A surface crowded with lysine, arginine and glutamate poses an awkward chemical problem: a binder has to satisfy charges of both signs while finding enough nonpolar surface to bury. That is the problem here, on a mostly helical face and neighbouring loop of the nucleoid-associated protein A2478_02985. All structures and binding effects below are computed, and would need confirming by experiment.

Target: MFNKLKNFKELRDQAKQLQSQLSTETAEGSGAWGKVKVIMNGNQEVQSVIIEPEMLADKEKLEGALKEAINDAIKKIQRIMAMKMQQGGFSLPGM

Starting antibody Fv: VH: EVQLVESGGGLVQPGGSLRLSCAASGFTFSEYDMHWVRQAPGKGLEWVASIILWNGKTYYADSVKGRFTISADTSKNTAYLQMNSLRAEDTAVYYCARGSEESTFYILYWGQGTLVTVSS VL: DIQMTQSPSSLSASVGDRVTITCRASQSVDSYFAWYQQKPGKAPKLLIYSAWYPMSGVPSRFSGSRSGTDFTLTISSLQPEDFATYYCQQANSYPYTFGQGTKVEIK

Backbone model:
Amino acid sequence: MFNKLKNFKELRDQAKQLQSQLSTETAEGSGAWGKVKVIMNGNQEVQSVIIEPEMLADKEKLEGALKEAINDAIKKIQRIMAMKMQQGGFSLPGM
Amino acid sequence: EVQLVESGGGLVQPGGSLRLSCAASGFTFSEYDMHWVRQAPGKGLEWVASIILWNGKTYYADSVKGRFTISADTSKNTAYLQMNSLRAEDTAVYYCARGSEESTFYILYWGQGTLVTVSS
Amino acid sequence: DIQMTQSPSSLSASVGDRVTITCRASQSVDSYFAWYQQKPGKAPKLLIYSAWYPMSGVPSRFSGSRSGTDFTLTISSLQPEDFATYYCQQANSYPYTFGQGTKVEIK
Repeated sequence: MFNKLKNFKELRDQAKQLQSQLSTETAEGSGAWGKVKVIMNGNQEVQSVIIEPEMLADKEKLEGALKEAINDAIKKIQRIMAMKMQQGGFSLPGM
Repeated sequence: EVQLVESGGGLVQPGGSLRLSCAASGFTFSEYDMHWVRQAPGKGLEWVASIILWNGKTYYADSVKGRFTISADTSKNTAYLQMNSLRAEDTAVYYCARGSEESTFYILYWGQGTLVTVSS
Repeated sequence: DIQMTQSPSSLSASVGDRVTITCRASQSVDSYFAWYQQKPGKAPKLLIYSAWYPMSGVPSRFSGSRSGTDFTLTISSLQPEDFATYYCQQANSYPYTFGQGTKVEIK
């Protein structure tokens, strides 16, 4: 029991540190080949949305480009996180 | 310059096996999705298999599932297609292809293809 | 699986003609949709991505459009180098699927 409680506290602290490190990683998702961009961090939080003015003229095209940009950003972030975990690029206590 | 070079095609009897190779250069291999797309003589394109190199997930067309295996060796920058229990309808030019860096959903770069002929 | 039904299977046209090729998806693919060009003896080349947008270096006579699950490739003034087979492809979900192709020939 006592050692299990220590391990849970250590895992919680490692999770907090990992979440903080993930916040510093970013990727740019592209829709309409860059006419719509979504910047996302390692926790999959959207940091910014950038839309070229020409995209504002057509609601359907903008909606499709935005969905593409968001999903592209998610995949790129997942790739970055997977590669960094494989390379030991995140610093966690006891690792 | 991105380059994809397929090899390993040839003549094989029905029920036989072949392993195709796709040697890749000019990019960080493990960052991309790799695909095999085939085209029977005089016919259209058929997607065969994909591998997401950074997580190892694989996907197959129903026509090849259970017979073909896509794999990769990142130390050699090479993707593979192991084709078992080959049938006459597997006769095709097999293209190796890579996804786009700008948009991860689209196939952008293609090799020149390697011919697989399955015939008695 | 998402079926991509392409029409016509082949067409003959004269240099300068407007050419229209259509592709219907059996269910929604949103704009995860591409057109490829393939010349005889060559690998396919990505022509239009995201339903509407030409790749860099693609002549302005090529354009793409979408209405729901119906997609169109238009060549506004056919040139001799446009002889090729054109394929649509959905990239919404695995298995990725292609249309059966449209062969464009000069009359």

Residues are numbered sequentially along each chain, without an antibody numbering scheme. Each mutant is compared with the template, the best design so far.

## Heavy-chain Asp33 and light-chain Tyr53

If heavy-chain Asp33→Glu/light-chain Tyr53→Phe were made, binding would probably improve. Glu33 keeps the salt bridge to target Lys75. Phe53, in CDR-L2, stays against target Ala32 and trades Lys35 for Met55 and Lys61, whose greasy portions plausibly suit a ring without a hydroxyl. Neither substitution is tested alone, and both enter the template.

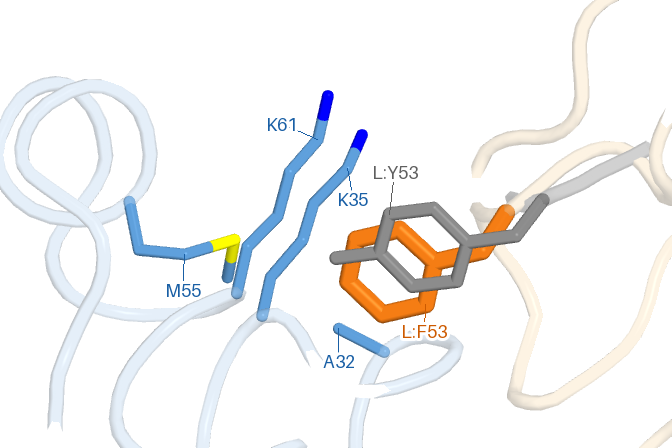
Light-chain Tyr53→Phe near target Ala32, Lys35, Met55 and Lys61, with the old side chain gray, the new one orange and target residues blue. In every panel, a dashed line is a polar contact in that particular model; the description keeps to bonds found in a majority of the models.

## Heavy-chain Thr104

The predicted verdict on heavy-chain Thr104→Pro is a setback. This CDR-H3 threonine hydrogen-bonds to target Asp72 and Lys75 through both backbone and side chain. Proline, lacking a hydroxyl and an amide hydrogen, only rests against Lys75, and neighbouring heavy-chain Phe105 loses target Asn71 and Asp72.

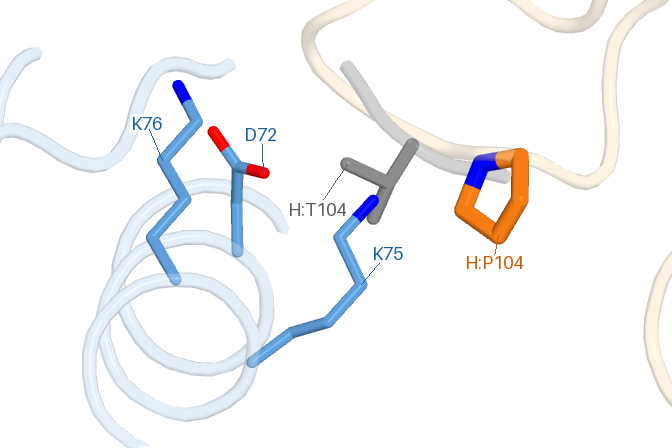
Heavy-chain Thr104→Pro with target Asp72, Lys75 and Lys76.

## Heavy-chain Glu31 and CDR-L2

For heavy-chain Glu31→Ser/light-chain Trp52→Tyr/light-chain Phe53→Tyr, binding probably stays about the same. Ser31 keeps only the backbone hydrogen bond to target Arg79, Tyr52 holds Lys61 but releases Glu60, and Tyr53 retains just Ala32. The thinner contacts do not explain the even result. The template stays.

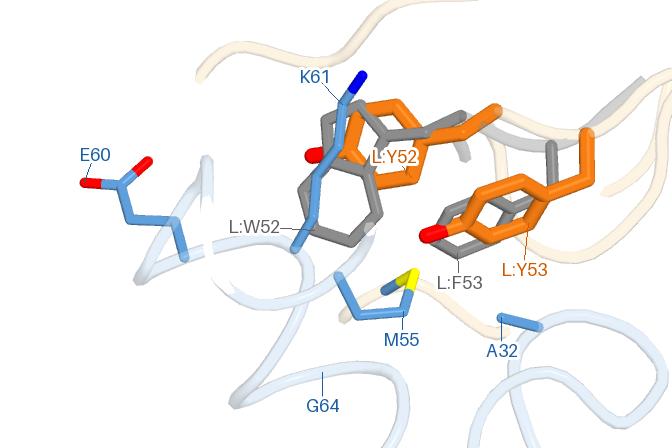
Light-chain Phe53→Tyr/Trp52→Tyr with target Ala32, Met55, Glu60, Lys61 and Gly64.

## Heavy-chain Glu33 and light-chain Phe53

With heavy-chain Glu33→Leu/light-chain Phe53→Leu, predicted binding weakens sharply. No reliable bound structure emerges. Leucine cannot form Glu33's salt bridge to target Lys75 and lacks Phe53's flat ring, so either loss could be responsible.

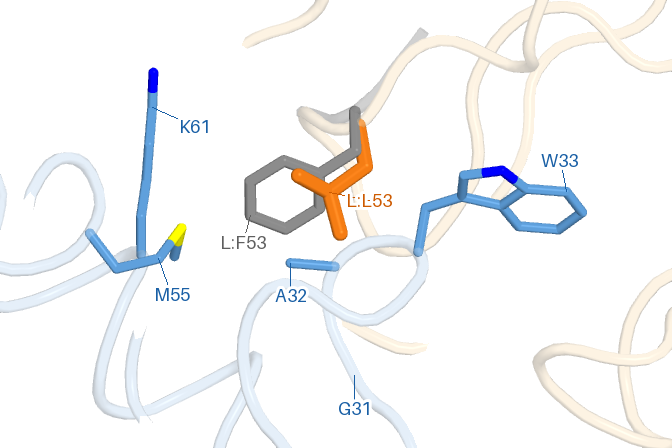
Light-chain Phe53→Leu laid onto the earlier pose, with target Gly31, Ala32, Trp33, Met55 and Lys61.

## Heavy-chain Glu31

Heavy-chain Glu31→Leu makes for a worse predicted binder. The CDR-H1 backbone still bonds to target Arg79, but leucine gives up glutamate's packing against Arg79 and Met83. Hydrophobicity alone is apparently not enough here.

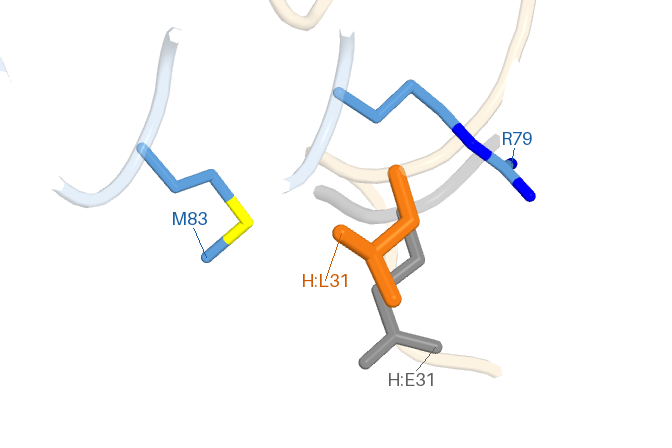
Heavy-chain Glu31→Leu with target Arg79 and Met83.

## Heavy-chain Trp54 and light-chain Met55

If heavy-chain Trp54→Tyr/light-chain Met55→Ile were made, binding would probably suffer. Trp54, in CDR-H2, spans target Lys75, Gln78, Arg79 and Ala82, while tyrosine reaches only Arg79 and Met83. Ile55 still touches target Trp33, but heavy-chain Thr104 loses its bonds to Asp72. Blame cannot be assigned to either substitution.

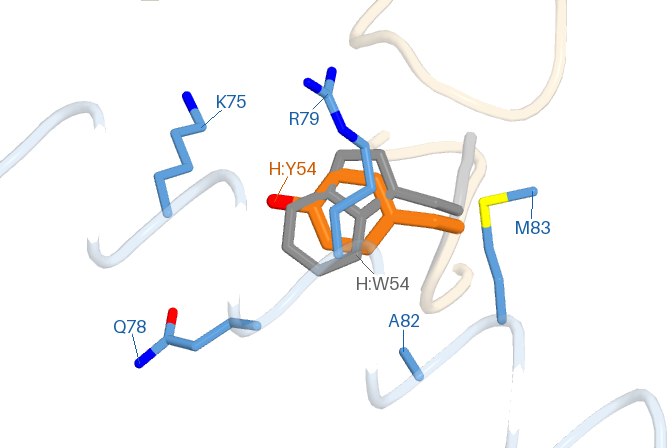
Heavy-chain Trp54→Tyr with target Lys75, Gln78, Arg79, Ala82 and Met83.

## Heavy-chain Trp54 and light-chain Phe53

Heavy-chain Trp54→Gln/light-chain Phe53→Tyr is predicted to be roughly neutral. Gln54 shifts onto target Arg79 and Met83, displacing contacts made by heavy-chain Glu31, and Tyr53 keeps only Ala32. A new salt bridge from heavy-chain Glu33 to Arg79 may compensate. The template is unchanged.

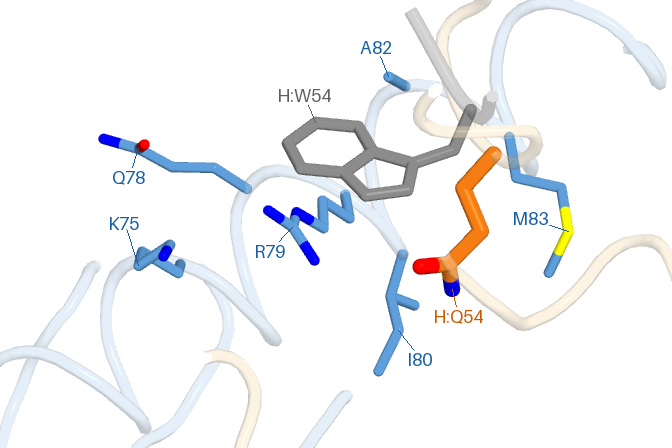
Heavy-chain Trp54→Gln with target Lys75, Gln78, Arg79, Ile80, Ala82 and Met83.

## Heavy-chain Trp54

For heavy-chain Trp54→Glu, binding probably deteriorates badly. The complex can no longer be modelled with confidence, even though target Lys75 and Arg79 offer positive charge nearby. Since glutamine was tolerated in the previous pair, the cost may lie in burying a charge where the indole sat.

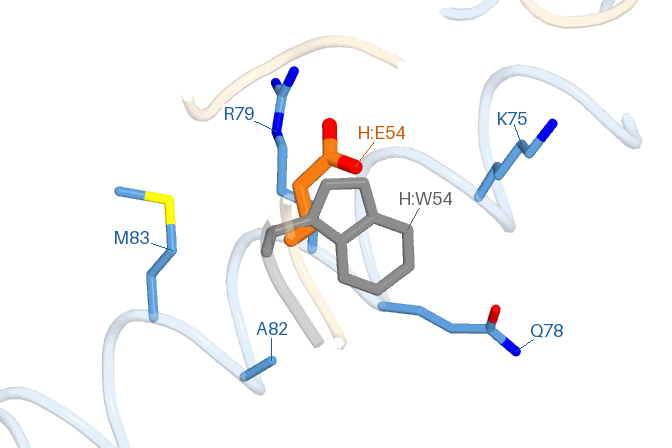
Heavy-chain Trp54→Glu with target Lys75, Gln78, Arg79, Ala82 and Met83.

## Heavy-chain Glu31 and Ser103, light-chain Met55

With heavy-chain Glu31→Tyr/heavy-chain Ser103→Asn/light-chain Met55→Arg, predicted binding improves greatly. Tyr31 lays a ring against target Arg79 and Met83. Where Ser103 only grazed the target, the longer Asn103 hydrogen-bonds to Glu68 and the Ser30 backbone. Arg55 maintains the contact with target Trp33, and heavy-chain Glu101 gains a salt bridge to Arg79. All three substitutions join the template, their shares unresolved.

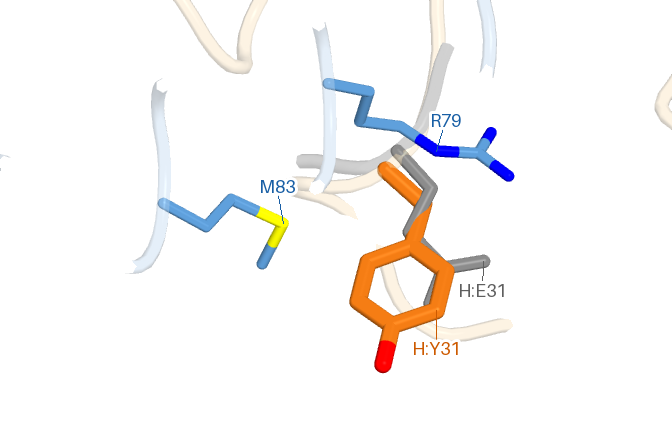
Heavy-chain Glu31→Tyr with target Arg79 and Met83.

## Heavy-chain Tyr31

Heavy-chain Tyr31→Ser is expected to make a worse binder. The backbone bond to target Arg79 survives, but the packing against Arg79 and Met83 disappears. This single change suggests that the ring itself contributes.

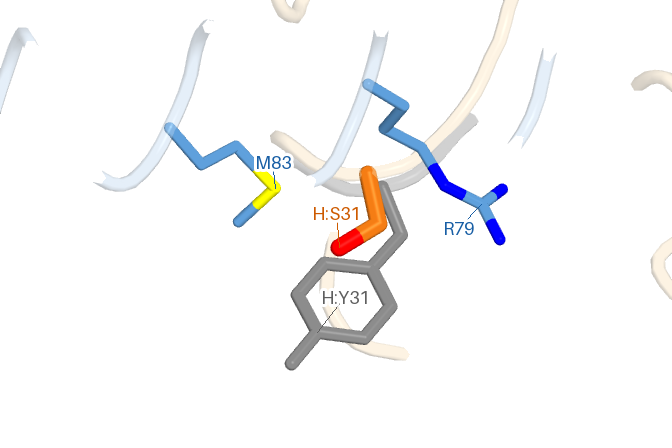
Heavy-chain Tyr31→Ser with target Arg79 and Met83.

## Heavy-chain Glu102, light-chain Tyr49 and Pro54

If heavy-chain Glu102→Lys/light-chain Tyr49→Lys/light-chain Pro54→Leu were made, binding would probably be compromised. Glu102 engages target Ser30, Trp33 and Gly34, all of which lysine abandons. Lys49, in the framework, gains a salt bridge to target Glu68 but loses a hydrogen bond to the Trp33 backbone, while Leu54 keeps its own backbone bond. The new ion pair apparently cannot offset the losses.

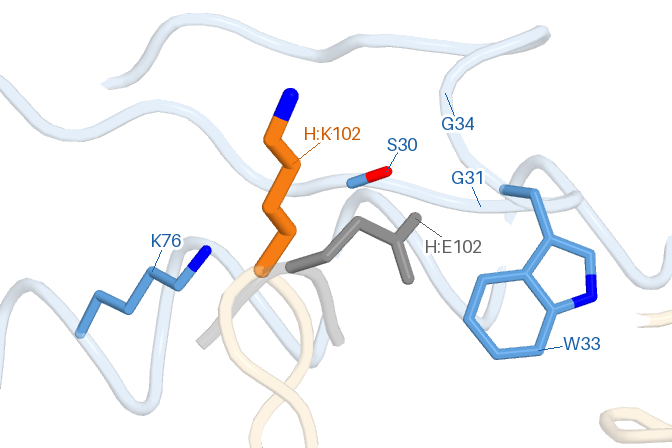
Heavy-chain Glu102→Lys with target Ser30, Gly31, Trp33, Gly34 and Lys76.

## Heavy-chain Trp54 and light-chain Tyr32

The forecast for heavy-chain Trp54→Gln/light-chain Tyr32→Ser is a large setback. Gln54 touches only target Arg79. Tyr32, in CDR-L1, lay against target Glu68 and hydrogen-bonded to Asn71, and serine makes no lasting contact. Glutamine's earlier neutral showing casts suspicion on losing Tyr32, though that was a different template.

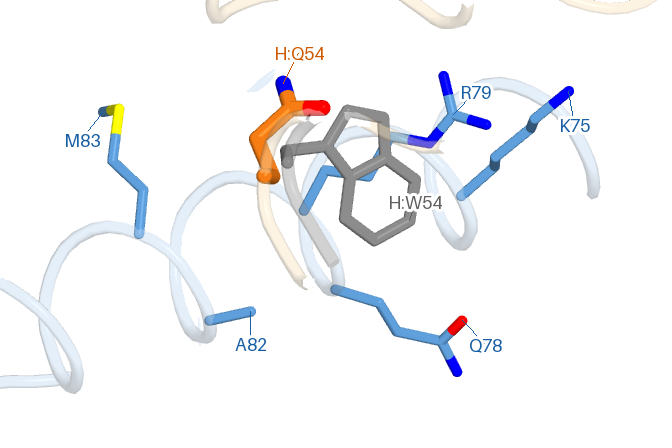
Heavy-chain Trp54→Gln with target Lys75, Gln78, Arg79, Ala82 and Met83.

## Light-chain Ser50

For light-chain Ser50→Asn, binding probably improves. Serine only hydrogen-bonded to target Glu68. Asparagine keeps that bond, nestles against Glu68 and also bonds to the Ala32 backbone, so its amide seems to tie the target's helix and loop together. Asn50 enters the template.

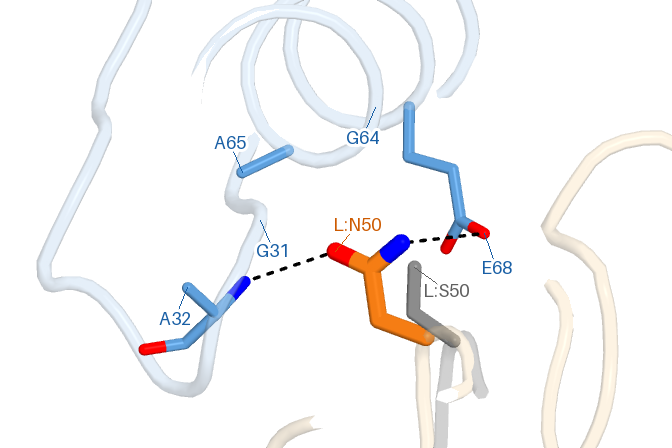
Light-chain Ser50→Asn with target Gly31, Ala32, Gly64, Ala65 and Glu68.

## Heavy-chain Glu102 and Thr104

With heavy-chain Glu102→Ser/Thr104→Lys, modelled binding weakens severely. Ser102 loses the target loop and merely brushes Glu68 and Asp72. Lys104 holds nothing steadily, whereas threonine bonded to target Asp72 and Lys75. Repulsion from target Lys75 and Lys76 may add to the damage.

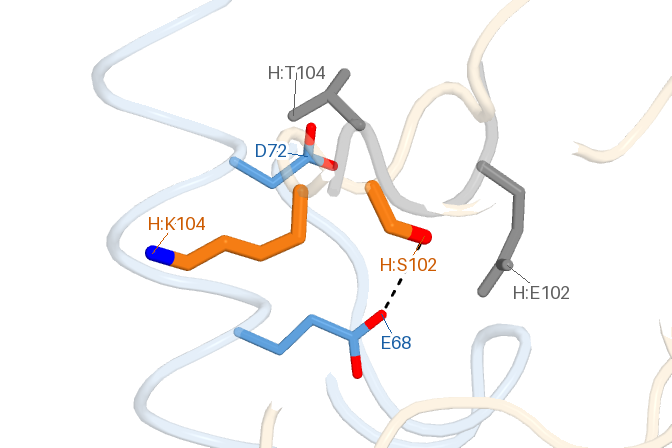
Heavy-chain Glu102→Ser/Thr104→Lys, with the old binder laid onto the new pose, near target Glu68 and Asp72.

## Light-chain Phe53

Light-chain Phe53→Val makes for a much worse predicted binder. Phenylalanine contacts target Ala32, Met55, Lys61 and Ala65, and valine yields no trustworthy pose. A short, branched side chain probably cannot fill that space.

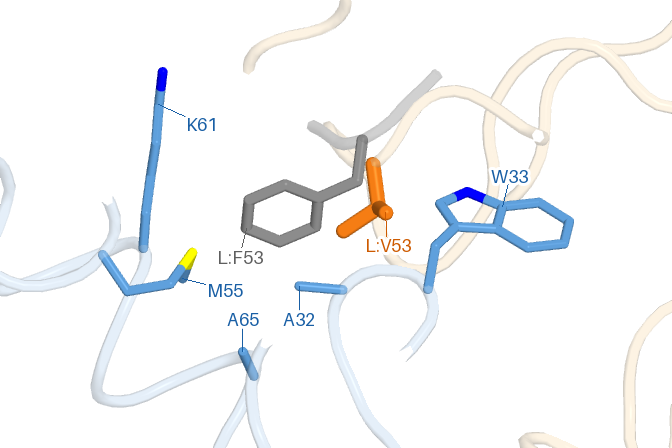
Light-chain Phe53→Val laid onto the earlier pose, with target Ala32, Trp33, Met55, Lys61 and Ala65.

## Heavy-chain Tyr31 and Tyr106, light-chain Trp52

If heavy-chain Tyr31→Trp/heavy-chain Tyr106→Gln/light-chain Trp52→Tyr were made, binding would probably fall steeply. Trp31 still covers target Met83 and also lies against Arg79, while Tyr52 releases Glu60. Gln106 forfeits tyrosine's hydrogen bond and packing with target Glu68, and light-chain Ser31 loses its Glu68 bond too. That erosion is a plausible cause, but it is not isolated.

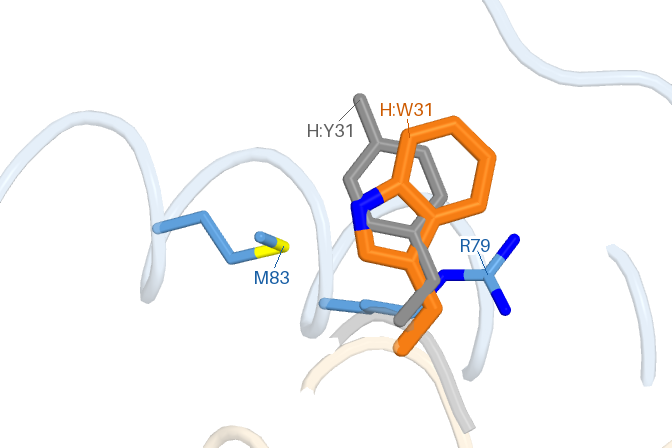
Heavy-chain Tyr31→Trp with target Arg79 and Met83.

## What this target wants

The best design carries heavy-chain Glu31→Tyr/Asp33→Glu/Ser103→Asn and light-chain Ser50→Asn/Tyr53→Phe/Met55→Arg. It is predicted to bind far better than the start, with a confidently modelled interface.

Final design: VH: EVQLVESGGGLVQPGGSLRLSCAASGFTFSYYEMHWVRQAPGKGLEWVASIILWNGKTYYADSVKGRFTISADTSKNTAYLQMNSLRAEDTAVYYCARGSEENTFYILYWGQGTLVTVSS VL: DIQMTQSPSSLSASVGDRVTITCRASQSVDSYFAWYQQKPGKAPKLLIYNAWFPRSGVPSRFSGSRSGTDFTLTISSLQPEDFATYYCQQANSYPYTFGQGTKVEIK

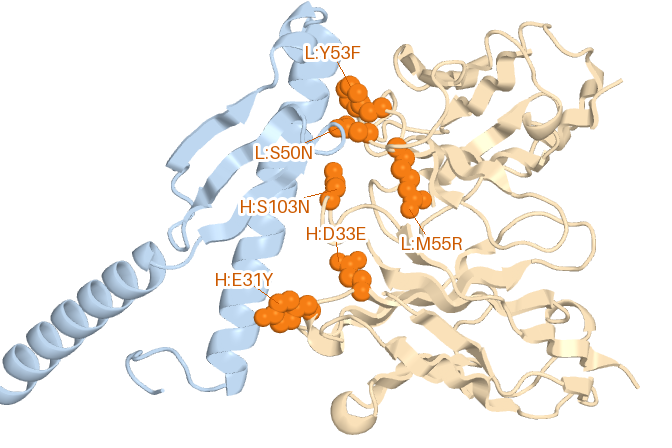
The final complex, with the target pale blue, the binder pale orange and side chains that differ from the start as orange spheres.

The predictions favor aromatic side chains at both ends of the site: heavy-chain Tyr31 and Trp54 around target Arg79 and Met83, and light-chain Phe53 between Ala32, Met55 and Lys61. In the middle, they favor neutral hydrogen-bonding groups. Light-chain Asn50 and heavy-chain Asn103 link target Glu68 to the backbone in and beside the loop, and heavy-chain Thr104 secures Asp72. Light-chain Tyr32 and heavy-chain Tyr106 flank Glu68, and heavy-chain glutamates 33, 101 and 102 meet Lys75, Arg79 and the loop, although these were never tested singly.

The predictions argue against small aliphatic residues at light-chain 53, leucine or serine in place of heavy-chain Tyr31, proline at heavy-chain 104 and glutamate at heavy-chain 54. Even on this charged surface, they discourage trading a well-fitted ring or hydrogen bond for a charge.